# Reading a minibinder's interface with pectinesterase

The target was a pectinesterase from the Cannabaceae, an enzyme that removes methyl esters from pectin. Its site was a stretch of strands and loops with both aromatic and charged side chains.

Target sequence, possibly a single domain: MAASSVVIRVAQDGSGDFRTVQDAIDSVPLCNTRRTVIRLSPGIYRQPVYVPKTKNLITLAGLNPEDTVLTWNNTATRIEHHQASRVIGTGTFGCGSTIVEGEDFIAENITFENSSPEGSGQAVAIRVTADRCAFYNCRFLGWQVCPLFLGCKSFAGWIL

Starting binder, 83 residues: GPAVELANQDFKGDVIVLTNVPDPDTGEPRAVIINRDKDDPDNIAVAYIDDDGQPGPPIPLDDLPPRTRAAVERALREHDERR

Structure prediction before any mutation:
Amino acid sequence: MAASSVVIRVAQDGSGDFRTVQDAIDSVPLCNTRRTVIRLSPGIYRQPVYVPKTKNLITLAGLNPEDTVLTWNNTATRIEHHQASRVIGTGTFGCGSTIVEGEDFIAENITFENSSPEGSGQAVAIRVTADRCAFYNCRFLGWQVCPLFLGCKSFAGWIL
Amino acid sequence: GPAVELANQDFKGDVIVLTNVPDPDTGEPRAVIINRDKDDPDNIAVAYIDDDGQPGPPIPLDDLPPRTRAAVERALREHDERR
Repeated sequence: MAASSVVIRVAQDGSGDFRTVQDAIDSVPLCNTRRTVIRLSPGIYRQPVYVPKTKNLITLAGLNPEDTVLTWNNTATRIEHHQASRVIGTGTFGCGSTIVEGEDFIAENITFENSSPEGSGQAVAIRVTADRCAFYNCRFLGWQVCPLFLGCKSFAGWIL
Repeated sequence: GPAVELANQDFKGDVIVLTNVPDPDTGEPRAVIINRDKDDPDNIAVAYIDDDGQPGPPIPLDDLPPRTRAAVERALREHDERR
């Protein structure tokens, strides 16, 4: 039978287990086999987020997307900086504000935002390379540059 | 492997990403995004992810290649069971 899930609490005021989302992710064991729920108190979390391929079965659970926001300003054109040296890569892999490589990732009630201004180049809210990821009641805010560099928006309508 | 890059998308309901779906022409892994309307669970849109990491045109479930449709249906059942 499946093992019971683990709950980790993140609160920017220090009332949880960690103050940042990334510290909670970093605490998850390598080769994780237990669904680990990282519960976010409402807040605007201004840091890049990286779920490495060694950490599967992570759930990020917000209260609601209106007040639980993960935001950062990575772009393909941003000047490289050492903040990405240990966790977040540089260049193409650093263009997402949230990057998910760990499988079976779940997010609930969260806004993923790249806060870069329009015209900053590709400003991806979330980049996912992991299989079997799911997003429930989430929002994705950012900018995608057209391949022709004409500044068009990616308004692909979805069937209702 | 394939990557999915989401920006400026307004999905309705649940979103599931699969990154290991065989391309029907080449056999190479493709990423697929599944969007199911939470108010109408029979309203399911499926898109292959293009070379830029963006969802392509939505495809009805019945129009998918059989192995892709099976993978999508399995993914939906598994996520429903886990919630």

Every structure and binding outcome here came from a model, and none was measured.

## Round 1

We first examined the binder's Leu6 to Trp with Gln54 to Asn, and predicted binding was diminished. In the first strand, Leu6 had paired backbones with the target's Ala125 and Ile126 and nestled against Ile126 and Phe140. Trp held no lasting contact, Asn54 lost the hydrogen bond to target Gln144, and the binder shifted. Either swap could have been responsible.

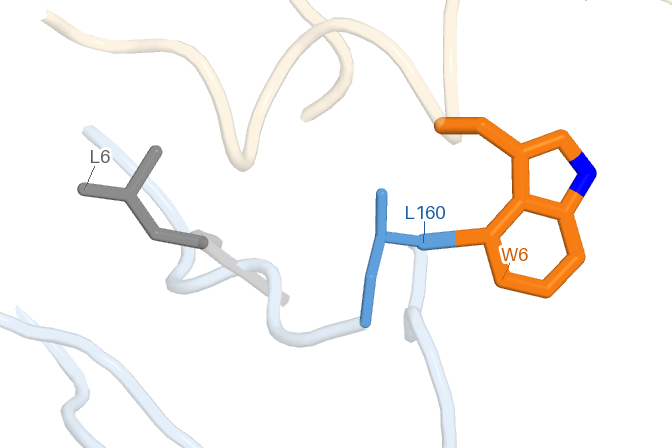
Leu6 to Trp near target Leu160, the old binder overlaid on the new pose, with the old side chain gray, the new orange and the target blue. In every panel, a dashed line is a polar contact in that particular model; the text goes by what most predictions agree on, which may be fewer bonds.

## Round 2

The model said Phe11 to Gly weakened the interface. This binder loop residue had rested against the target's Phe140 and Trp158. Glycine only brushed Asn137 through Arg139, and the pose moved, suggesting that the ring anchored the loop.

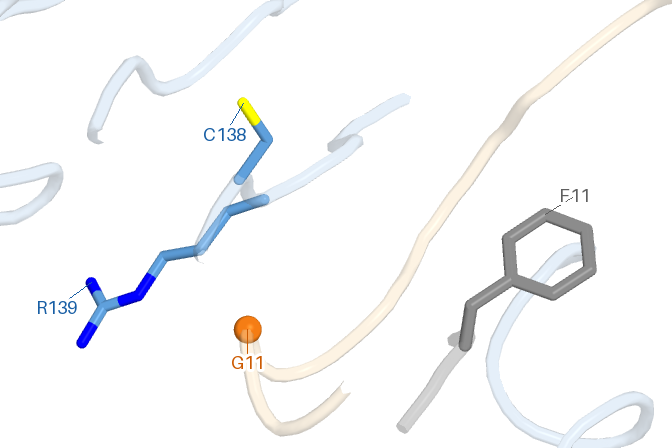
Phe11 to Gly near target Cys138 and Arg139, the old binder overlaid on the new pose.

## Round 3

For Pro2 to Arg with Leu6 to Val, the predicted call was far worse. The model could no longer place the binder reliably. Pro2 had hardly met the target, so shortening the well-packed Leu6 was the likelier cause, though neither swap was isolated.

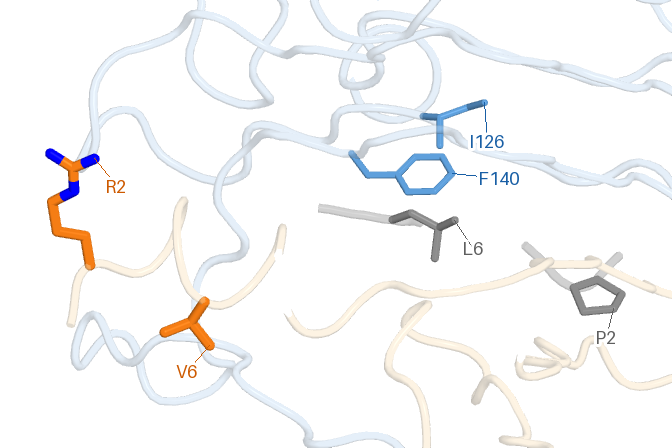
Pro2 to Arg and Leu6 to Val, overlaid on the earlier pose, with target Ile126 and Phe140.

## Round 4

The variant with Leu6 to Trp and Ile33 to Pro might well bind far less tightly than the running best, by prediction. No trustworthy pose emerged. Ile33, in the fourth strand, had touched target Trp158. Proline lacks the backbone NH that strands pair through, so it may have compounded any misfit at position 6.

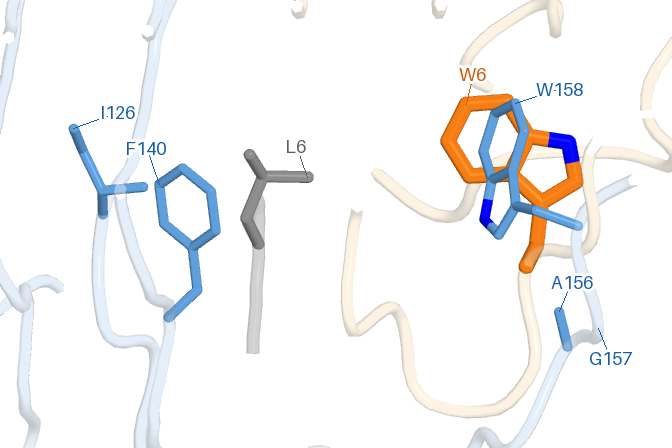
Leu6 to Trp, overlaid on the earlier pose, with target Ile126, Phe140 and Trp158.

## Round 5

Next we modeled Asn8 to Phe, which appeared to impair binding severely. Asn8, in the second strand, had lightly touched the target's Phe140, Gly142, Trp143 and Lys153 through Phe155. With Phe, the placement became uncertain. Perhaps this enclosed spot had no room for a ring.

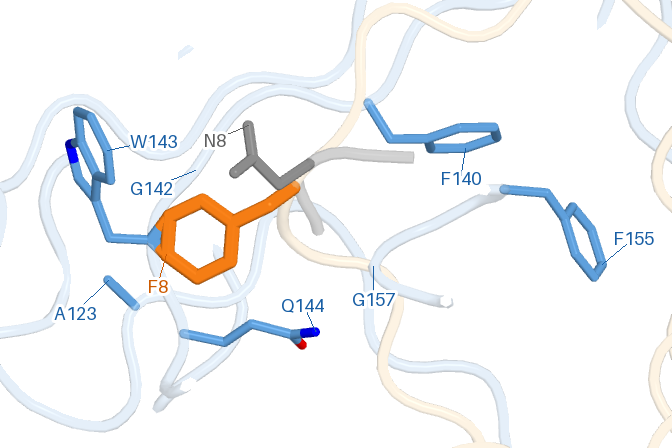
Asn8 to Phe among target Phe140, Gly142, Trp143 and Phe155.

## Round 6

Ala45 to Val and Asp52 to Met, placed in the running best, shifted predicted binding unfavorably. Val45, in the fifth strand, lost alanine's faint contact with target Trp158 and Ile159. In the loop, Met52 grazed target Phe149 instead of Gln144 and Pro147. The binder moved, and its Val4 lost backbone pairing with target Val128. Such faint local contacts hardly explained that movement.

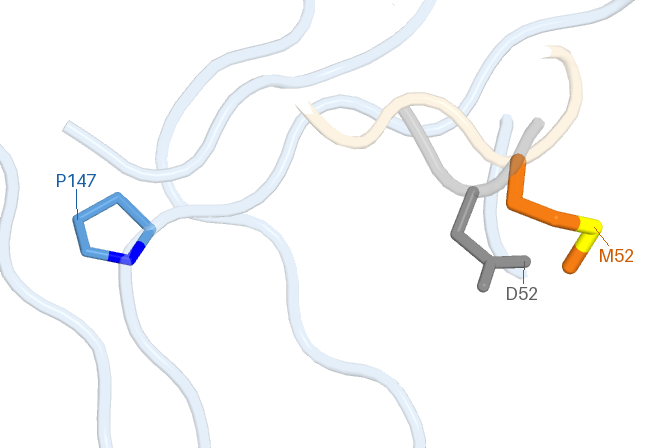
Asp52 to Met beside target Pro147.

## Round 7

Here we examined Asn20 to Arg, and predicted binding was enhanced. At the end of the third strand, Asn20 had scarcely reached target Asp131. Arginine lay against it and formed a salt bridge with target Glu103, so a long, positive side chain seemed to suit this acidic patch. This became the running best.

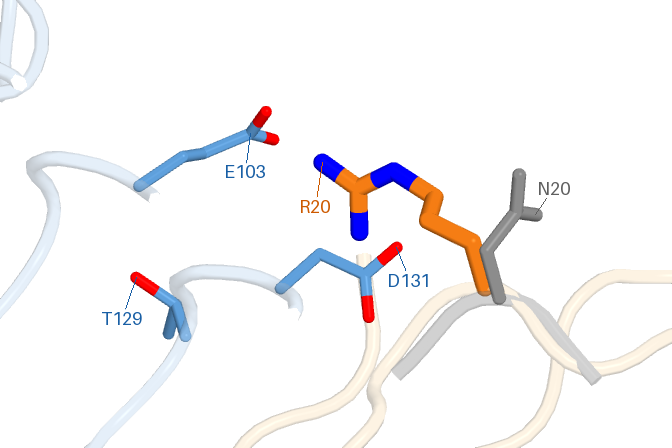
Asn20 to Arg with target Glu103, Thr129 and Asp131.

## Round 8

The model said Phe11 to Gly, now alongside Arg20, weakened the interface. Packing against the target's Phe140 and Trp158 again vanished, leaving a glancing touch on Cys138. New hydrogen bonds from the binder's Glu5 and Asn8 apparently could not make up for the ring.

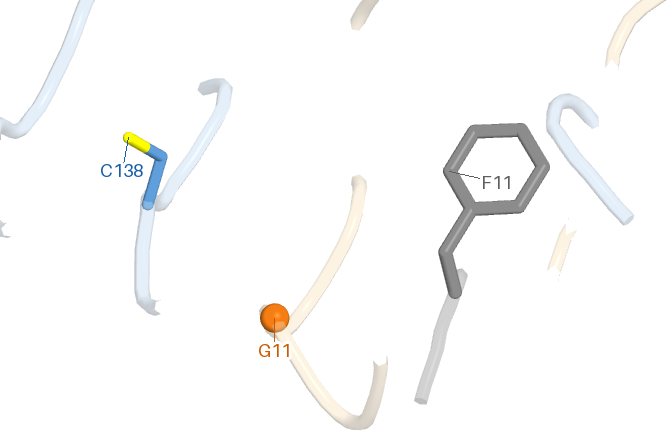
Phe11 to Gly near target Cys138, the old binder overlaid on the new pose.

## Round 9

For Asp14 to Lys with Gln54 to Arg, the predicted call was better. Position 14, in the third strand, traded packing on target Tyr136 for backbone pairing with Asn137. Arg54 leaned on target Gln144 and moved its hydrogen bond to Gln122.

The pose shifted too. The binder's Phe11 gained backbone pairing with target Cys138, while its Val15 and Val17 lost earlier pairings, suggesting that the strand had slid along the target. Neither swap could claim the credit alone, and both were carried forward.

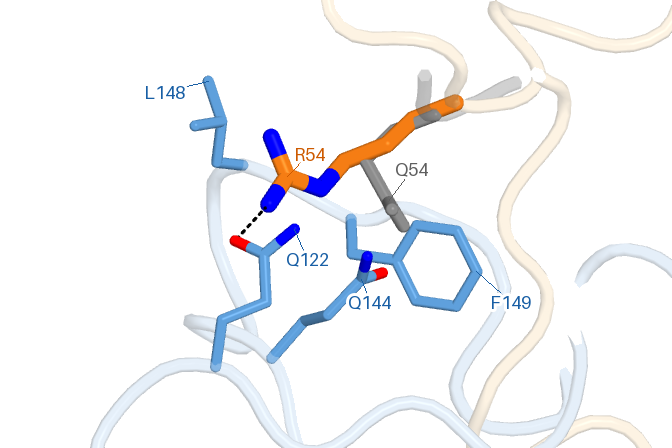
Gln54 to Arg with target Gln122 and Gln144.

## Round 10

The variant with Leu18 to Trp and Pro58 to Arg might well bind far less tightly, the model suggested. In the third strand, Trp18 kept leucine's backbone pairing and its packing on target Val128 and Phe135, adding a side-chain contact with Cys133. Arg58 gave up proline's loop contact with target Trp158, and the binder's Ile16 left target Phe135. Those losses may have mattered, but did not clearly explain so large a drop.

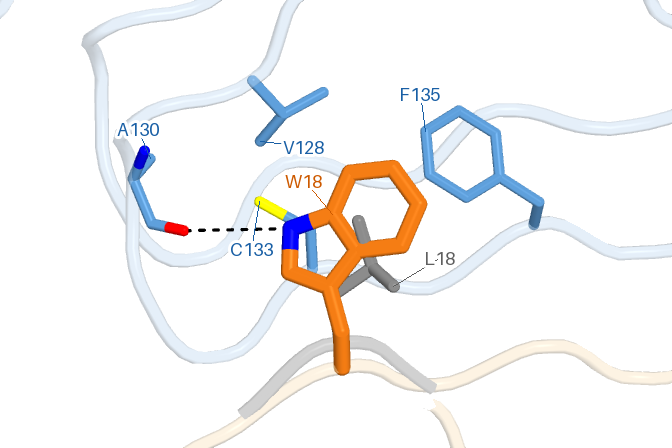
Leu18 to Trp with target Val128, Cys133 and Phe135.

## Round 11

We then modeled Lys14 to Asn with Arg54 to Asn, which appeared to impair binding. Asn14 preserved the backbone pairing with target Asn137. Asn54 lost the bond to target Gln122 and only skimmed Gln144 and Cys146. Shorter reach was a plausible cause, though the pair also removed positive charge.

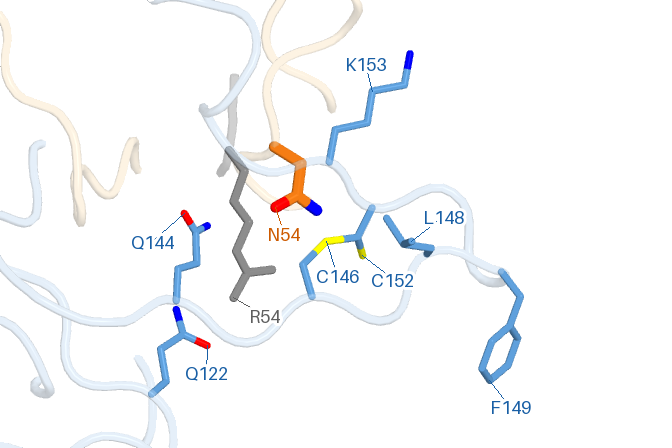
Arg54 to Asn with target Gln122, Gln144 and Cys146.

## Round 12

Lys12 to Val, placed in the running best, shifted predicted binding sharply for the worse. This loop lysine had lain against the target's Pro65 and Arg139 and formed a salt bridge with Glu66. Valine, short and uncharged, kept none of that, and the pose moved. The lysine probably helped hold the loop in position.

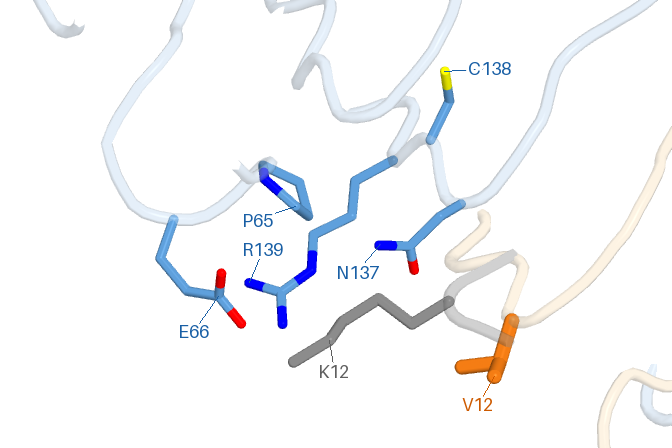
Lys12 to Val with target Pro65, Glu66 and Arg139.

## Round 13

Here we examined Val15 to Phe, and predicted binding was greatly diminished. Both side chains sat against target Tyr136, but the binder's neighboring Ile16 lost contact with target Phe135. The larger ring may have disturbed how the third strand lay.

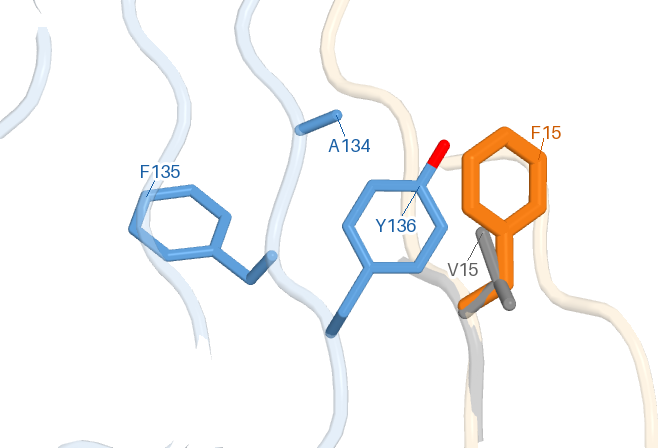
Val15 to Phe with target Phe135 and Tyr136.

## Round 14

The model said Asp10 to Ala with Pro60 to His weakened the interface. Asp10, in the second strand, had rested against the oppositely charged target Arg139, and alanine lost that contact. Loop position 60 made no lasting contact either way. That pointed toward Asp10, although losing proline could have loosened the binder itself.

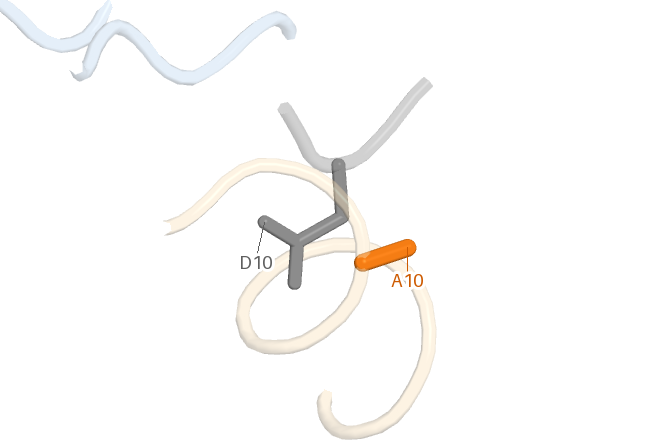
Asp10 to Ala, the old binder overlaid on the new pose, with no target residue near enough to draw.

## Round 15

For Gln9 to Phe, the predicted call was better. This second-strand position kept its backbone pairing and packing with target Phe140, and the ring also reached Trp158. The binder's Asn35 picked up target Leu160 as well. An aromatic side chain seemed to cover this nonpolar surface better than an amide, and Phe9 joined the running best.

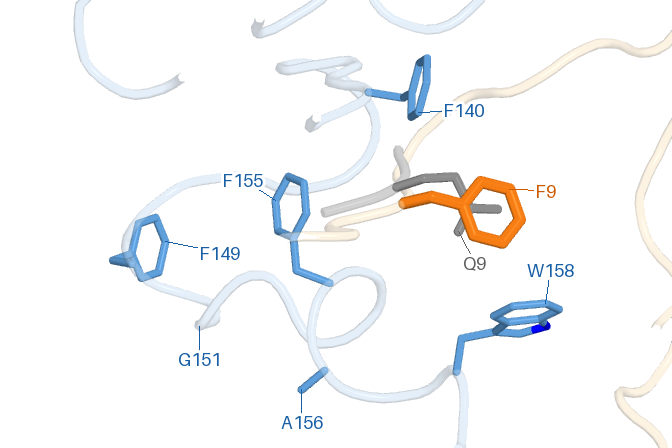
Gln9 to Phe with target Phe140 and Trp158.

## Round 16

The variant with Phe11 to Trp and Arg36 to Ile might well bind less tightly, according to the model. Trp11 kept its backbone pairing with target Cys138 and its contact with Phe140, but lost Trp158. Position 36, in the fourth strand, stayed clear of the target. The bigger ring may have fitted less well, though it was not tested alone.

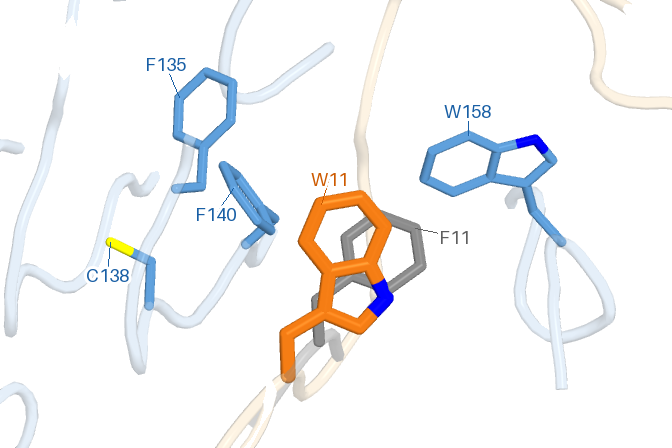
Phe11 to Trp with target Cys138, Phe140 and Trp158.

## Round 17

Next we modeled Val15 to Ile, which appeared to impair binding. Isoleucine still touched target Tyr136, but the binder's Phe9 lost target Trp158. Even one extra carbon may have nudged the strands out of their best fit.

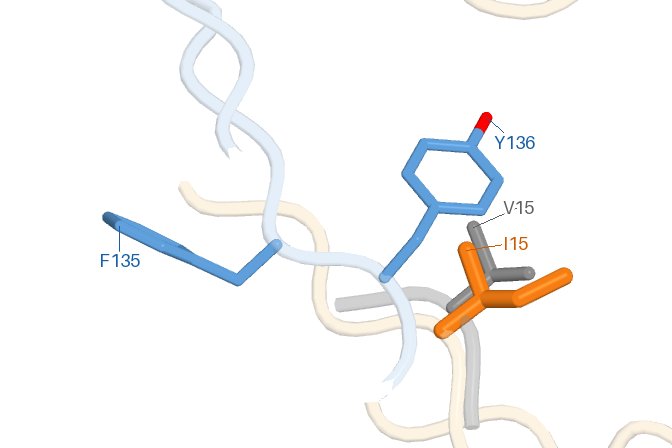
Val15 to Ile with target Phe135 and Tyr136.

## Round 18

Val15 to Phe, placed in the running best that now carried Phe9, shifted predicted binding strongly for the worse. Contact with target Tyr136 persisted, and the binder's His79 and Arg83 even gained target Ile106. The contacts did not explain the drop, but the trend from Val through Ile to Phe suggested a size limit.

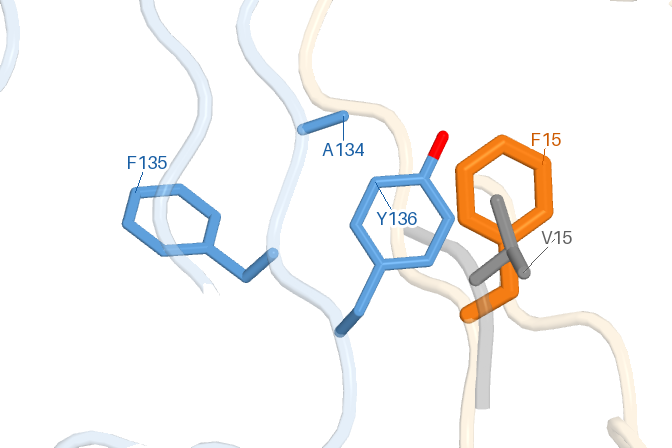
Val15 to Phe with target Ala134, Phe135 and Tyr136.

## What this target wanted

The best design came from round 15 and carried Gln9 to Phe, Asp14 to Lys, Asn20 to Arg and Gln54 to Arg. Its predicted binding was far better than the starting binder's, with a confidently modeled interface.

Final binder: GPAVELANFDFKGKVIVLTRVPDPDTGEPRAVIINRDKDDPDNIAVAYIDDDGRPGPPIPLDDLPPRTRAAVERALREHDERR

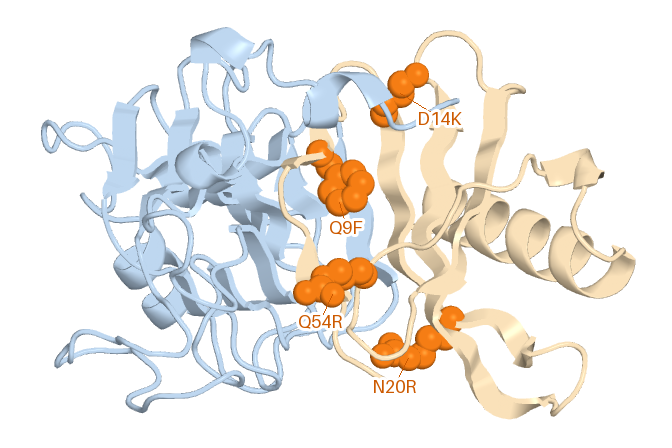
The final complex, with the target pale blue, the binder pale orange and the changed side chains as orange spheres.

The predictions favored a binder whose strands paired backbones with the target's, through binder positions 4, 6, 8, 9, 11, 14, 16 and 18. Over that framework they favored Phe9 and Phe11 against the target's Phe140 and Trp158, a compact Val15 against Tyr136, and Lys12 reaching Glu66. Leu6, Asp10 and Leu18 also looked worth keeping, though they were only changed in paired swaps.

Arg20 was favored, as were Lys14 and Arg54 together. However, the final model no longer showed Arg20's salt bridge or a steady contact for Arg54, so those explanations remained tentative.

The predictions argued against a ring at binder position 8, larger side chains at 15, removing the ring at 11, and losing the long, charged side chain at 12. Added bulk was favored where it reached a suitable partner while leaving the strand pairing in place.